# Antibody Fv variants against a bacterial addiction module component

The target is a bacterial addiction module component: MSKDEYLIIYPIPSLVSTLISRERDKGSPLTEEEVIEIRDNCEAVAVPPDVARKIDEARGYLDIDPENCWEEWQRARKEPMDS

The starting Fv, numbered sequentially along each chain: VH: QVQLVQSGAEVKKPGASVKVSCKASGYTFIKGQMHWVRQAPGQGLEWMGRIYLKDGDTKYAPRLQDRVTMTRDTSTSTVYMELSSLRSEDTAVYYCARLYSIDKEYWGQGTTVTVSS VL: DVVMTQSPLSLPVTLGQPASISCKSSQSLEDLLFFSAVNWFQQRPGQSPRRLIYEVMFRDSGVPDRFSGSGSGTDFTLKISRVEAEDVGVYYCMQSRAVPDTFGQGTRLEIK

Here is the predicted structure of the unmutated complex.
């Protein structure tokens, strides 16, 4: 019951899964420009943080942060991202 | 490479308890969730519950929740599932599974628990 | 509990032909937050299960692109575009949106 509602932009489907799928279809590593373009065109919703946490729990993994997507994508390509 | 290695087969009598271990080998234990799934002979898969590795938070299948306990020991990279008040219908292969955030998963080899008089 | 109902339960298929497995949930698996946590698993004879598909449509690493998933609401489908000999096994759908997570009964895929 907070008077302040802080909303985050939450990609659905997840940005990380979208990037994996697009890289697989491309057959070679995505460039930074491609990653940013995919991020900028992904579908997303604005949700309170506690709702985002519930979705994270149902997924069983954490998405990459859209505001830092290139750096987090490079990391995610190498290692699984768990919640 | 990450592997999940489970403890060996167990034979128990009705009313006893069993504790199955699942040890992660590799470098990445402390995040994510460990799930437990069992499979009775000739039957399908049944989800038992899961535990968050970071803080130990659990959720259990309601029909088992008064008999199952899941714990983890981060110092040994090991998760435990304990099932009490065993019945013959608890005879099954018990699997731990670590589902990473995306496109990868790891399953233990399974632990056969046989409950017989 | 959400009941996941698979059909068919037995699926004999000629090599190279397509196969399709249906999974219906007793409740809608979409919520107001827009995703369905439906997964598909394969269990080859004598092996641990293996996840093929997560979140309805995403293939796990190493899963051939002849496997695809689709669906929404209560109706979900796994398709194999061209069945190969290594595809023999039992296939399970699973939902992880509502506790307890539940599996379908399994579909045994066999080569005719």
């Amino acid at each position: 019951m907070s008077k302040d509602e802080y909303l985050i932009i939450y990609p659905i489907p997840s940005l990380v899964s979208t990037l994996i799928s697009r890289e697989r279809d491309k057959g070679s590593p995505l460039t930074e420009e491609e990653v940013i373009e995919i991020r900028d065109n992904c579908e997303a919703v604005a949700v309170p943080p506690d709702v985002a946490r519930k979705i994270d729990e149902a997924r069983g993994y954490l998405d990459i942060d859209p505001e830092n997507c290139w750096e987090e994508w490079q990391r995610a390509r190498k290692e699984p991202m768990d919640s | 490479q990450v592997q999940l290695v489970q403890s060996g087969a167990e034979v128990k009598k009705p009313g006893a308890s069993v504790k199955v271990s699942c040890k992660a080998s590799g470098y990445t234990f402390i995040k994510g969730q460990m799930h437990w799934v069992r499979q009775a002979p000739g039957q399908g898969l049944e989800w038992m519950g899961r535990i968050y590795l970071k803080d130990g938070d659990t959720k259990y299948a309601p029909r088992l929740q008064d008999r199952v306990t899941m714990t983890r020991d981060t110092s040994t990279s090991t998760v435990y599932m304990e099932l009490s008040s065993l019945r013959s219908e608890d005879t099954a292969v018990y699997y731990c599974a670590r589902l990473y955030s995306i496109d990868k998963e790891y399953w233990g080899q399974g632990t056969t628990v046989t409950v017989s008089s | 509990d959400v009941v996941m109902t698979q059909s068919p339960l037995s699926l004999p298929v000629t090599l190279g032909q397509p196969a399709s497995i249906s999974c219906k949930s007793s409740q809608s698996l979409e919520d107001l937050l827009f995703f369905s946590a439906v997964n598909w698993f394969q269990q080859r004879p004598g092996q641990s299960p293996r996840r093929l598909i997560y979140e309805v449509m995403f293939r796990d690493s190493g899963v051939p692109d002849r496997f695809s998933g689709s669906g929404s609401g209560t109706d979900f489908t796994l398709k194999i575009s061209r069945v190969e000999a290594e595809d023999v096994g039992v296939y399970y759908c699973m939902q992880s949106r509502a506790v307890p997570d539940t599996f379908g009964q399994g579909t045994r895929l066999e080569i005719k």

All structures and outcomes described here are predictions from a structural model, plausible but untested by experiment.

1. What does light-chain Tyr54→Gln do, at a framework position whose contacts are unknown because the starting Fv cannot be placed reliably on the target? The variant scores below the start, which remains the working design. Its placement is also uncertain, so no contact explains the drop.

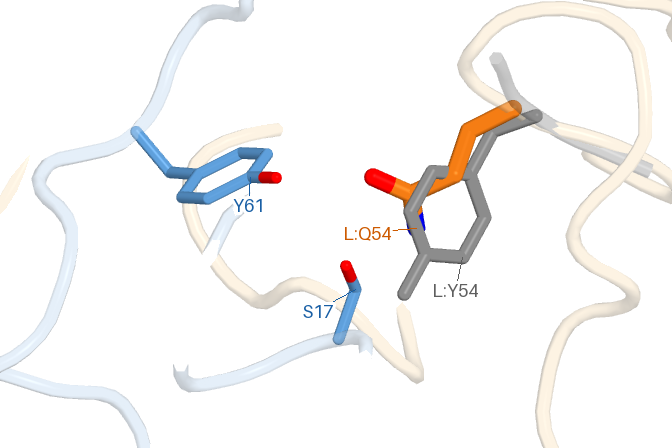
Light-chain Tyr54→Gln, with the old side chain in gray, the new one in orange, and target Ser17 and Tyr61 in blue. Throughout, dashed lines are the polar contacts of just the one model drawn; the text counts only contacts that most of the models share.

2. With the original residues' contacts still unknown, how does heavy-chain Ser101→His fare together with light-chain Phe34→Trp/Glu55→Trp? The combination ranks lower and is set aside. All three side chains grow, but no dependable pose emerges to show which is responsible.

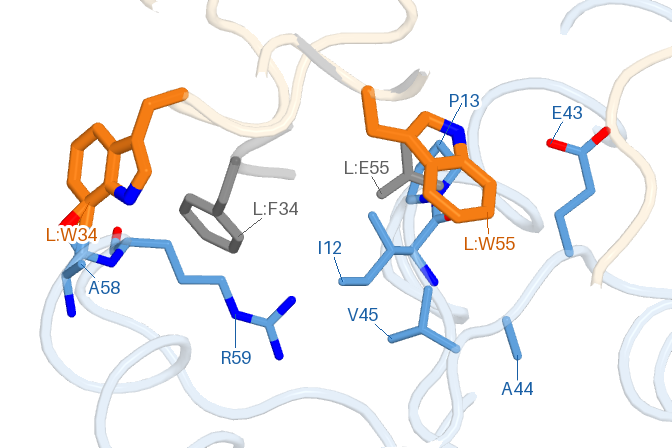
Light-chain Phe34→Trp/Glu55→Trp near target Ile12, Pro13, Val45, Ala58 and Arg59, with the old binder laid onto the new pose.

3. What follows from heavy-chain Thr28→Asn/Gln33→Tyr/Ile102→Pro, again at residues with no defined partners? The modelled interaction gets far stronger, and this becomes the working design. In CDR-H3, Pro102 rests against target Val16, Ile20 and Tyr61. In CDR-H1, Tyr33 lies on target Gly60 and Asn28 grazes target Pro80. Proline's compact ring probably suits the hydrophobic patch and may stiffen the loop, while glycine leaves room for an aromatic ring, but the credit cannot be divided among the substitutions.

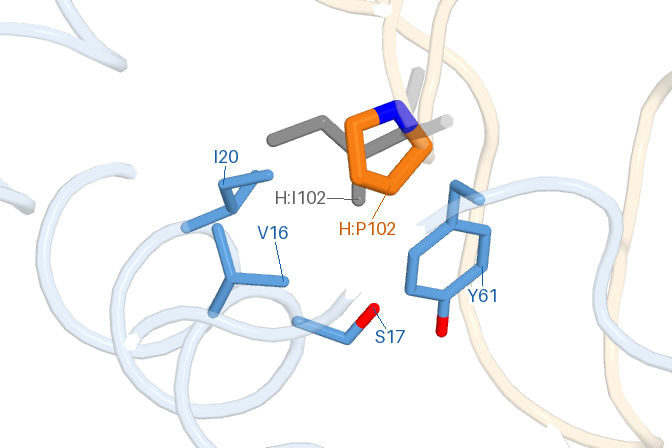
Heavy-chain Ile102→Pro beside target Val16, Ser17, Ile20 and Tyr61.

4. Heavy-chain Tyr100 brushes target Glu79, and light-chain Tyr54 both touches and hydrogen-bonds to target Ser17. What happens with heavy-chain Tyr100→His and light-chain Tyr54→Phe? The pair is expected to reduce affinity and is dropped. Heavy-chain His100 meets target Pro80, while light-chain Phe54 stays against target Ser17 without the hydrogen bond. The missing hydroxyl is a plausible cause, although the histidine may contribute.

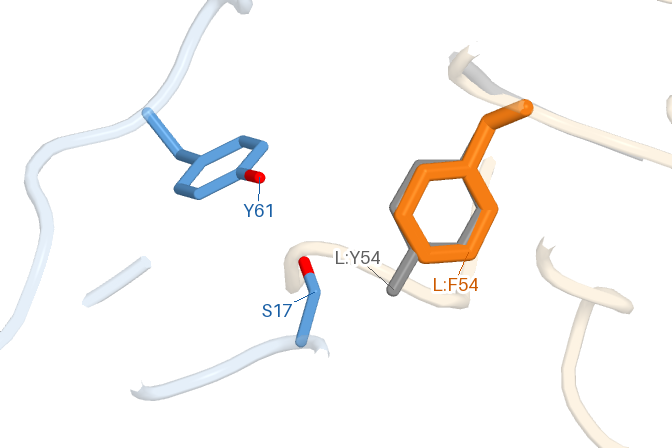
Light-chain Tyr54→Phe with target Ser17 and Tyr61.

5. Does heavy-chain Ile30→Leu matter, at a CDR-H1 residue with no lasting target contact? The ranking is about the same, and the working design keeps isoleucine. Leucine finds no partner either, which probably explains why exchanging these similar side chains has little effect.

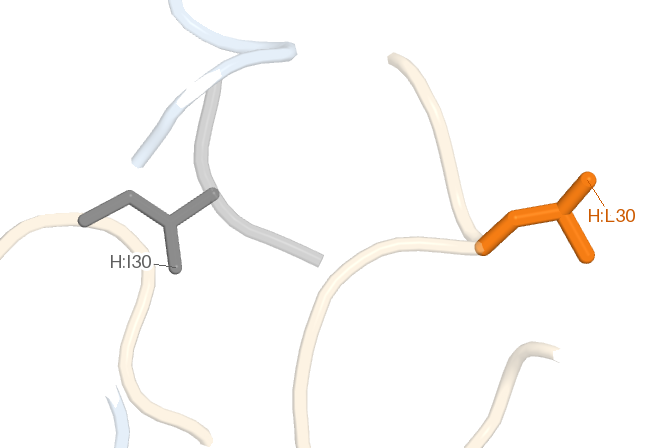
Heavy-chain Ile30→Leu, with the old binder laid onto the new pose and no target residue near enough to draw.

6. In CDR-L3, light-chain Arg97 only skims target Ala58. What is the effect of Arg97→Asn? Predicted affinity is essentially unchanged, so arginine stays. Asparagine makes the same glancing contact, suggesting that neither length nor positive charge counts for much here.

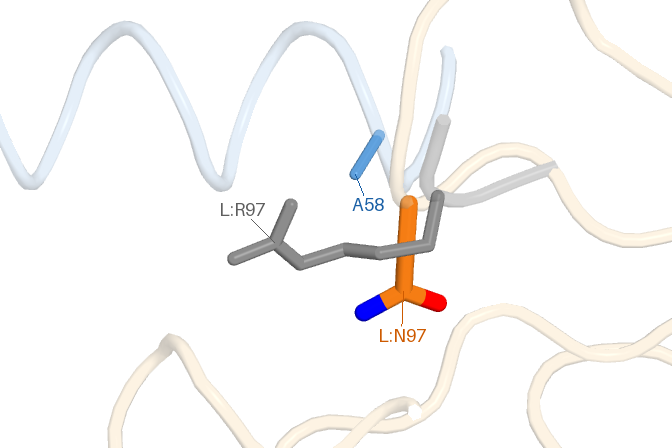
Light-chain Arg97→Asn next to target Ala58.

7. Heavy-chain Leu99 sits against target Gly60 and Tyr61, whereas light-chain Phe34 has no consistent partner. How do heavy-chain Leu99→Ile and light-chain Phe34→Pro compare? The variant scores above the working design and replaces it. Heavy-chain Ile99 retains only target Gly60, but light-chain Pro34 nestles against target Ile12, Val45 and Ile55. Elsewhere in the light chain, Leu33 moves from target Val45 to target Lys54, Tyr54 gains target Tyr61, and Phe35 leaves target Ala58. Proline may shape CDR-L1 to fit this nonpolar patch, though neither substitution is tested alone.

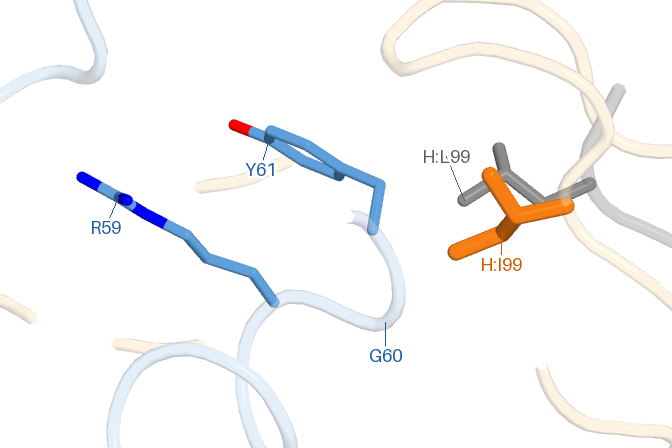
Heavy-chain Leu99→Ile with target Arg59, Gly60 and Tyr61.

8. Heavy-chain Ile99 contacts target Gly60, heavy-chain Pro102 covers target Val16, Ile20 and Tyr61, and light-chain Ser61 just reaches target Arg24. What comes of heavy-chain Ile99→Asn/Pro102→Met with light-chain Ser61→Asp? The modelled interaction gets much weaker, and none is kept. Light-chain Asp61 forms a salt bridge with target Arg24, and heavy-chain Met102 keeps proline's partners, but heavy-chain Asn99 only grazes target Gly60 and Tyr61. Light-chain Pro34 loses target Ile12 and Ile55, as light-chain Leu33 trades target Lys54 for Ile12 and Val45. Poorer nonpolar packing and a looser CDR-H3 may together outweigh the new charge pair.

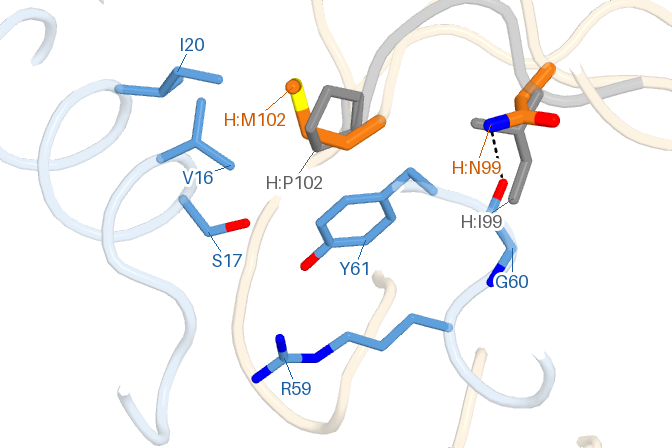
Heavy-chain Ile99→Asn/Pro102→Met among target Val16, Ser17, Ile20, Arg59, Gly60 and Tyr61.

9. Heavy-chain Asp55 has no stable contact, while light-chain Met57 and Asp60 lightly touch target Pro13 and Arg24, respectively. Where does heavy-chain Asp55→Asn with light-chain Met57→Pro/Asp60→Ser rank? It ranks far lower and is discarded. None of the new residues holds onto the target, and the pose shifts. Heavy-chain Tyr33 gains target Tyr61 and Leu62, and heavy-chain His35 hydrogen-bonds to the backbone of target Gly60. However, heavy-chain Ile99 leaves that glycine, and heavy-chain Pro102 leaves target Val16 and Ile20. The lost CDR-H3 packing is a likely cost, but which substitution triggers the shift is unclear.

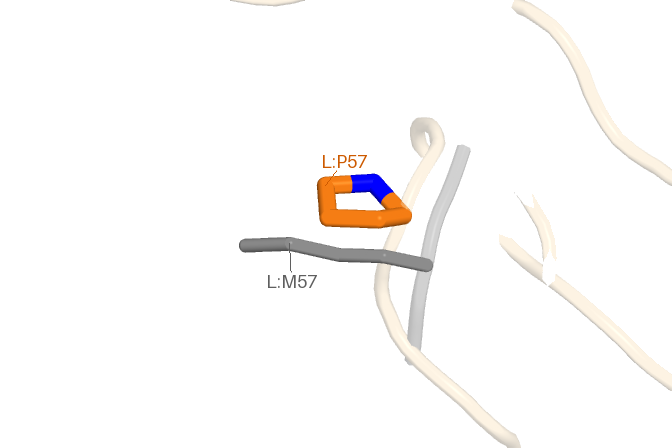
Light-chain Met57→Pro, with the old binder laid onto the new pose and no target residue within drawing range.

10. Light-chain Phe35 lies against target Ile12, Ile55 and Arg59. What does Phe35→Tyr change? The variant scores about level with the working design, so phenylalanine remains. Tyrosine keeps those partners, adds target Ala58 and hydrogen-bonds to the backbone of target Arg59, while heavy-chain Tyr27 reaches target Pro80. Meanwhile, light-chain Pro34 loses target Ile12 and Val45, and light-chain Leu33 switches from target Lys54 to Val45. The gains and losses appear to cancel.

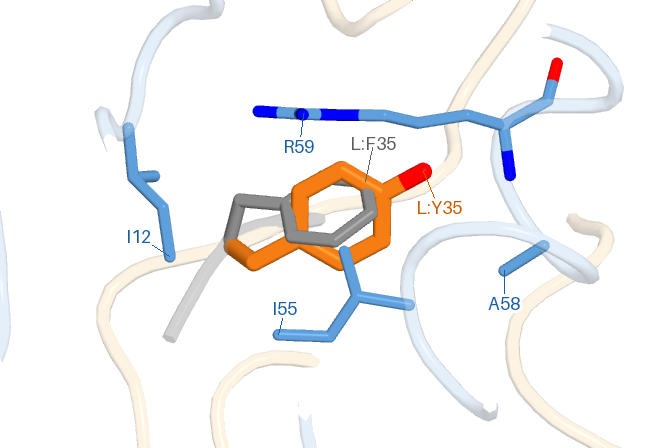
Light-chain Phe35→Tyr with target Ile12, Ile55, Ala58 and Arg59.

11. Light-chain Leu32 brushes target Val51, and light-chain Glu55 presses against target Tyr61 and hydrogen-bonds to it. How does Leu32→Trp/Glu55→Gln fare? It is expected to reduce affinity sharply and is not retained. In the light chain, Trp32 finds no steady partner, and Gln55 keeps the hydrogen bond but not the packing. Light-chain Leu33, Pro34 and Tyr54 lose target Lys54, Ile55 and Tyr61, respectively, although light-chain Phe35 regains target Ala58. The bulky tryptophan may disturb CDR-L1, the neutral amide may hold the target's tyrosine less well, or both.

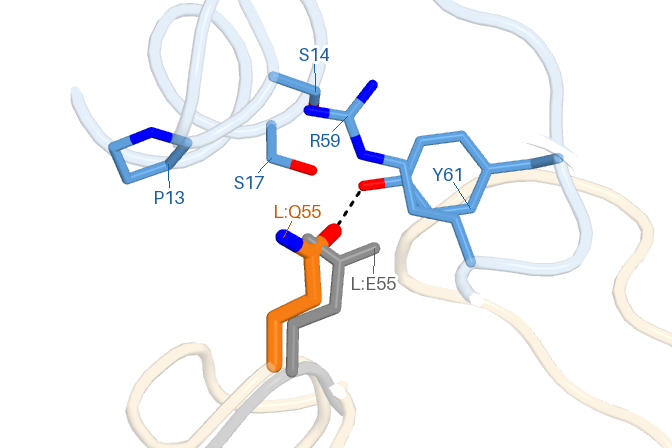
Light-chain Glu55→Gln near target Pro13, Ser14, Ser17, Arg59 and Tyr61.

12. What about heavy-chain Asp57→Glu, at a CDR-H2 residue without a persistent target contact? The modelled interaction hardly changes, and aspartate is retained. The longer side chain brings its negative charge near target Glu57, which offers no attraction but evidently little penalty.

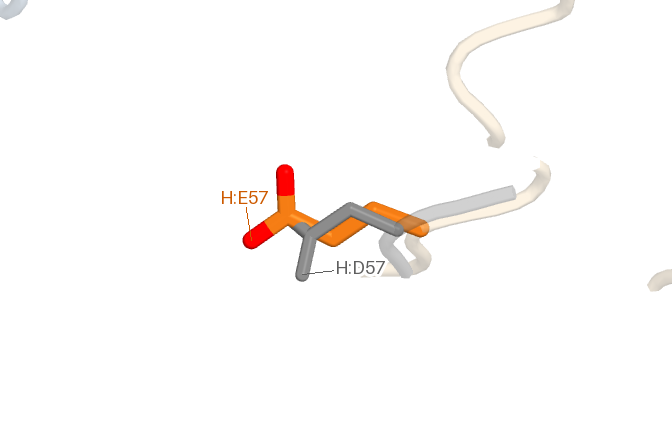
Heavy-chain Asp57→Glu, with no target residue close enough to be drawn.

13. Heavy-chain Asp103 leans on target Ile20 and forms a salt bridge with target Arg24. What does Asp103→Asn do? It scores below the working design, which keeps aspartate. Asparagine still meets target Ile20 but cannot form the salt bridge. Because this lone substitution nearly preserves shape, the lost charge is the likely cause.

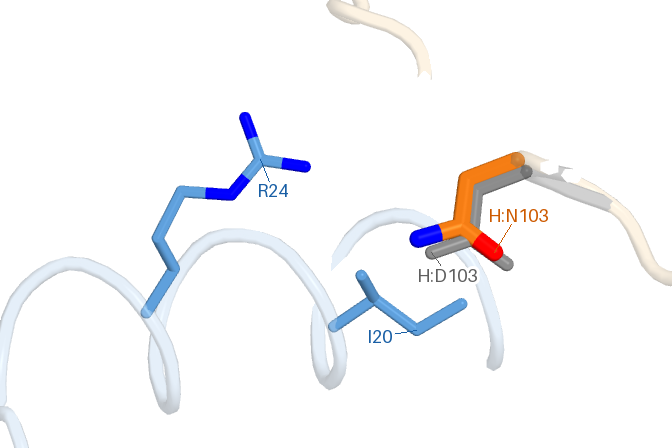
Heavy-chain Asp103→Asn with target Ile20 and Arg24.

14. Heavy-chain Lys104 hydrogen-bonds to the backbone of target Pro80. How does Lys104→Tyr compare? The variant ranks much lower, so lysine stays. Tyrosine rests against target Pro80 without the hydrogen bond, and light-chain Tyr54 loses its packing against target Ser17. A rigid ring seems a poor replacement for a flexible, charged donor here, and it may unsettle other contacts.

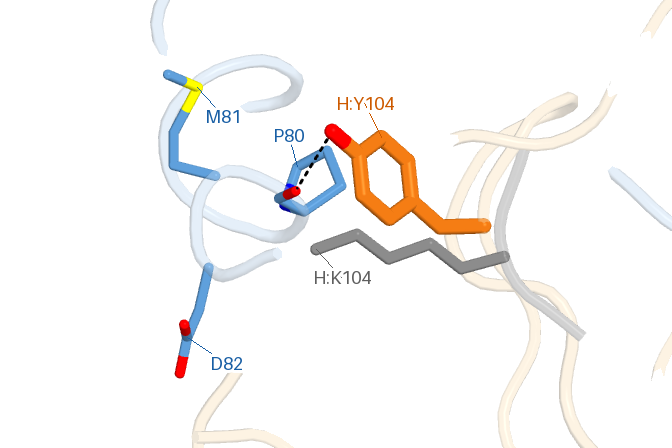
Heavy-chain Lys104→Tyr beside target Pro80, Met81 and Asp82.

15. In CDR-L3, light-chain Ser96 hydrogen-bonds to the backbone of target Ala58. What results from Ser96→Lys? This step is expected to enhance affinity and is carried into the working design. Lysine bonds to the backbone of the same residue, so the contacts do not explain the gain. Longer-range attraction to nearby target Glu57 is one possibility.

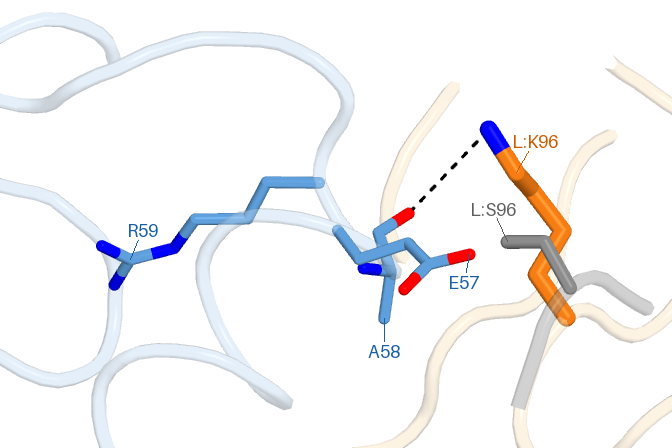
Light-chain Ser96→Lys with target Glu57, Ala58 and Arg59.

The best design of the series combines heavy-chain Thr28→Asn/Gln33→Tyr/Leu99→Ile/Ile102→Pro with light-chain Phe34→Pro/Ser96→Lys. It ranks far higher than the start and has a confidently predicted interface. Its sequence is: VH: QVQLVQSGAEVKKPGASVKVSCKASGYNFIKGYMHWVRQAPGQGLEWMGRIYLKDGDTKYAPRLQDRVTMTRDTSTSTVYMELSSLRSEDTAVYYCARIYSPDKEYWGQGTTVTVSS VL: DVVMTQSPLSLPVTLGQPASISCKSSQSLEDLLPFSAVNWFQQRPGQSPRRLIYEVMFRDSGVPDRFSGSGSGTDFTLKISRVEAEDVGVYYCMQKRAVPDTFGQGTRLEIK

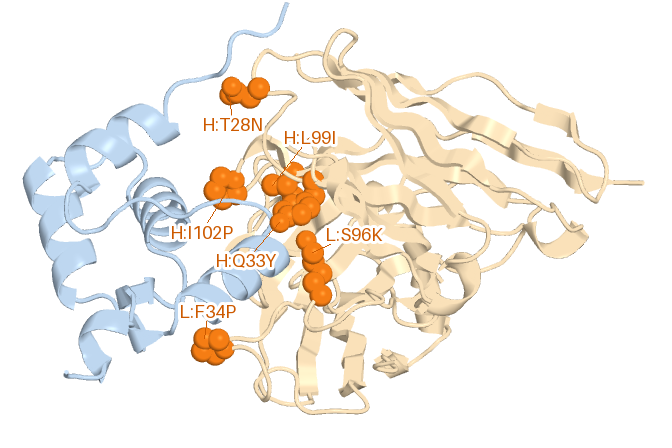
The whole final complex, with the target in pale blue, the binder in pale orange and side chains that differ from the start as orange spheres.

Against this target, the predictions favor close nonpolar packing on two patches. Heavy-chain Pro102 covers target Val16, Ile20 and Tyr61, with heavy-chain Ile99 alongside on target Gly60. Light-chain Pro34 and Phe35 together cover target Ile12, Val45 and Ile55. Both prolines enter with other substitutions, so their individual value is inferred. Further rings extend the interface: heavy-chain Tyr33 on target Glu57, heavy-chain Tyr100 on target Pro80, and light-chain Phe58 on target Pro13, Ser17 and Ser21.

Among polar positions, single substitutions support an acid at heavy-chain 103 facing target Arg24, lysine at light-chain 96 by the backbone of target Ala58, and lysine over tyrosine at heavy-chain 104. With less certainty, the predictions favor light-chain Tyr54 and Glu55 for hydrogen bonds to target Ser17 and Tyr61. Basic heavy-chain Arg50 and Lys59, never varied, form salt bridges with target Glu57.

The predictions argue against removing these polar interactions, and against combinations that pull CDR-H3 or CDR-L1 off their patches. An added salt bridge or hydrogen bond brings no net predicted gain in the variants that also lose this packing, and conservative swaps away from the interface change little.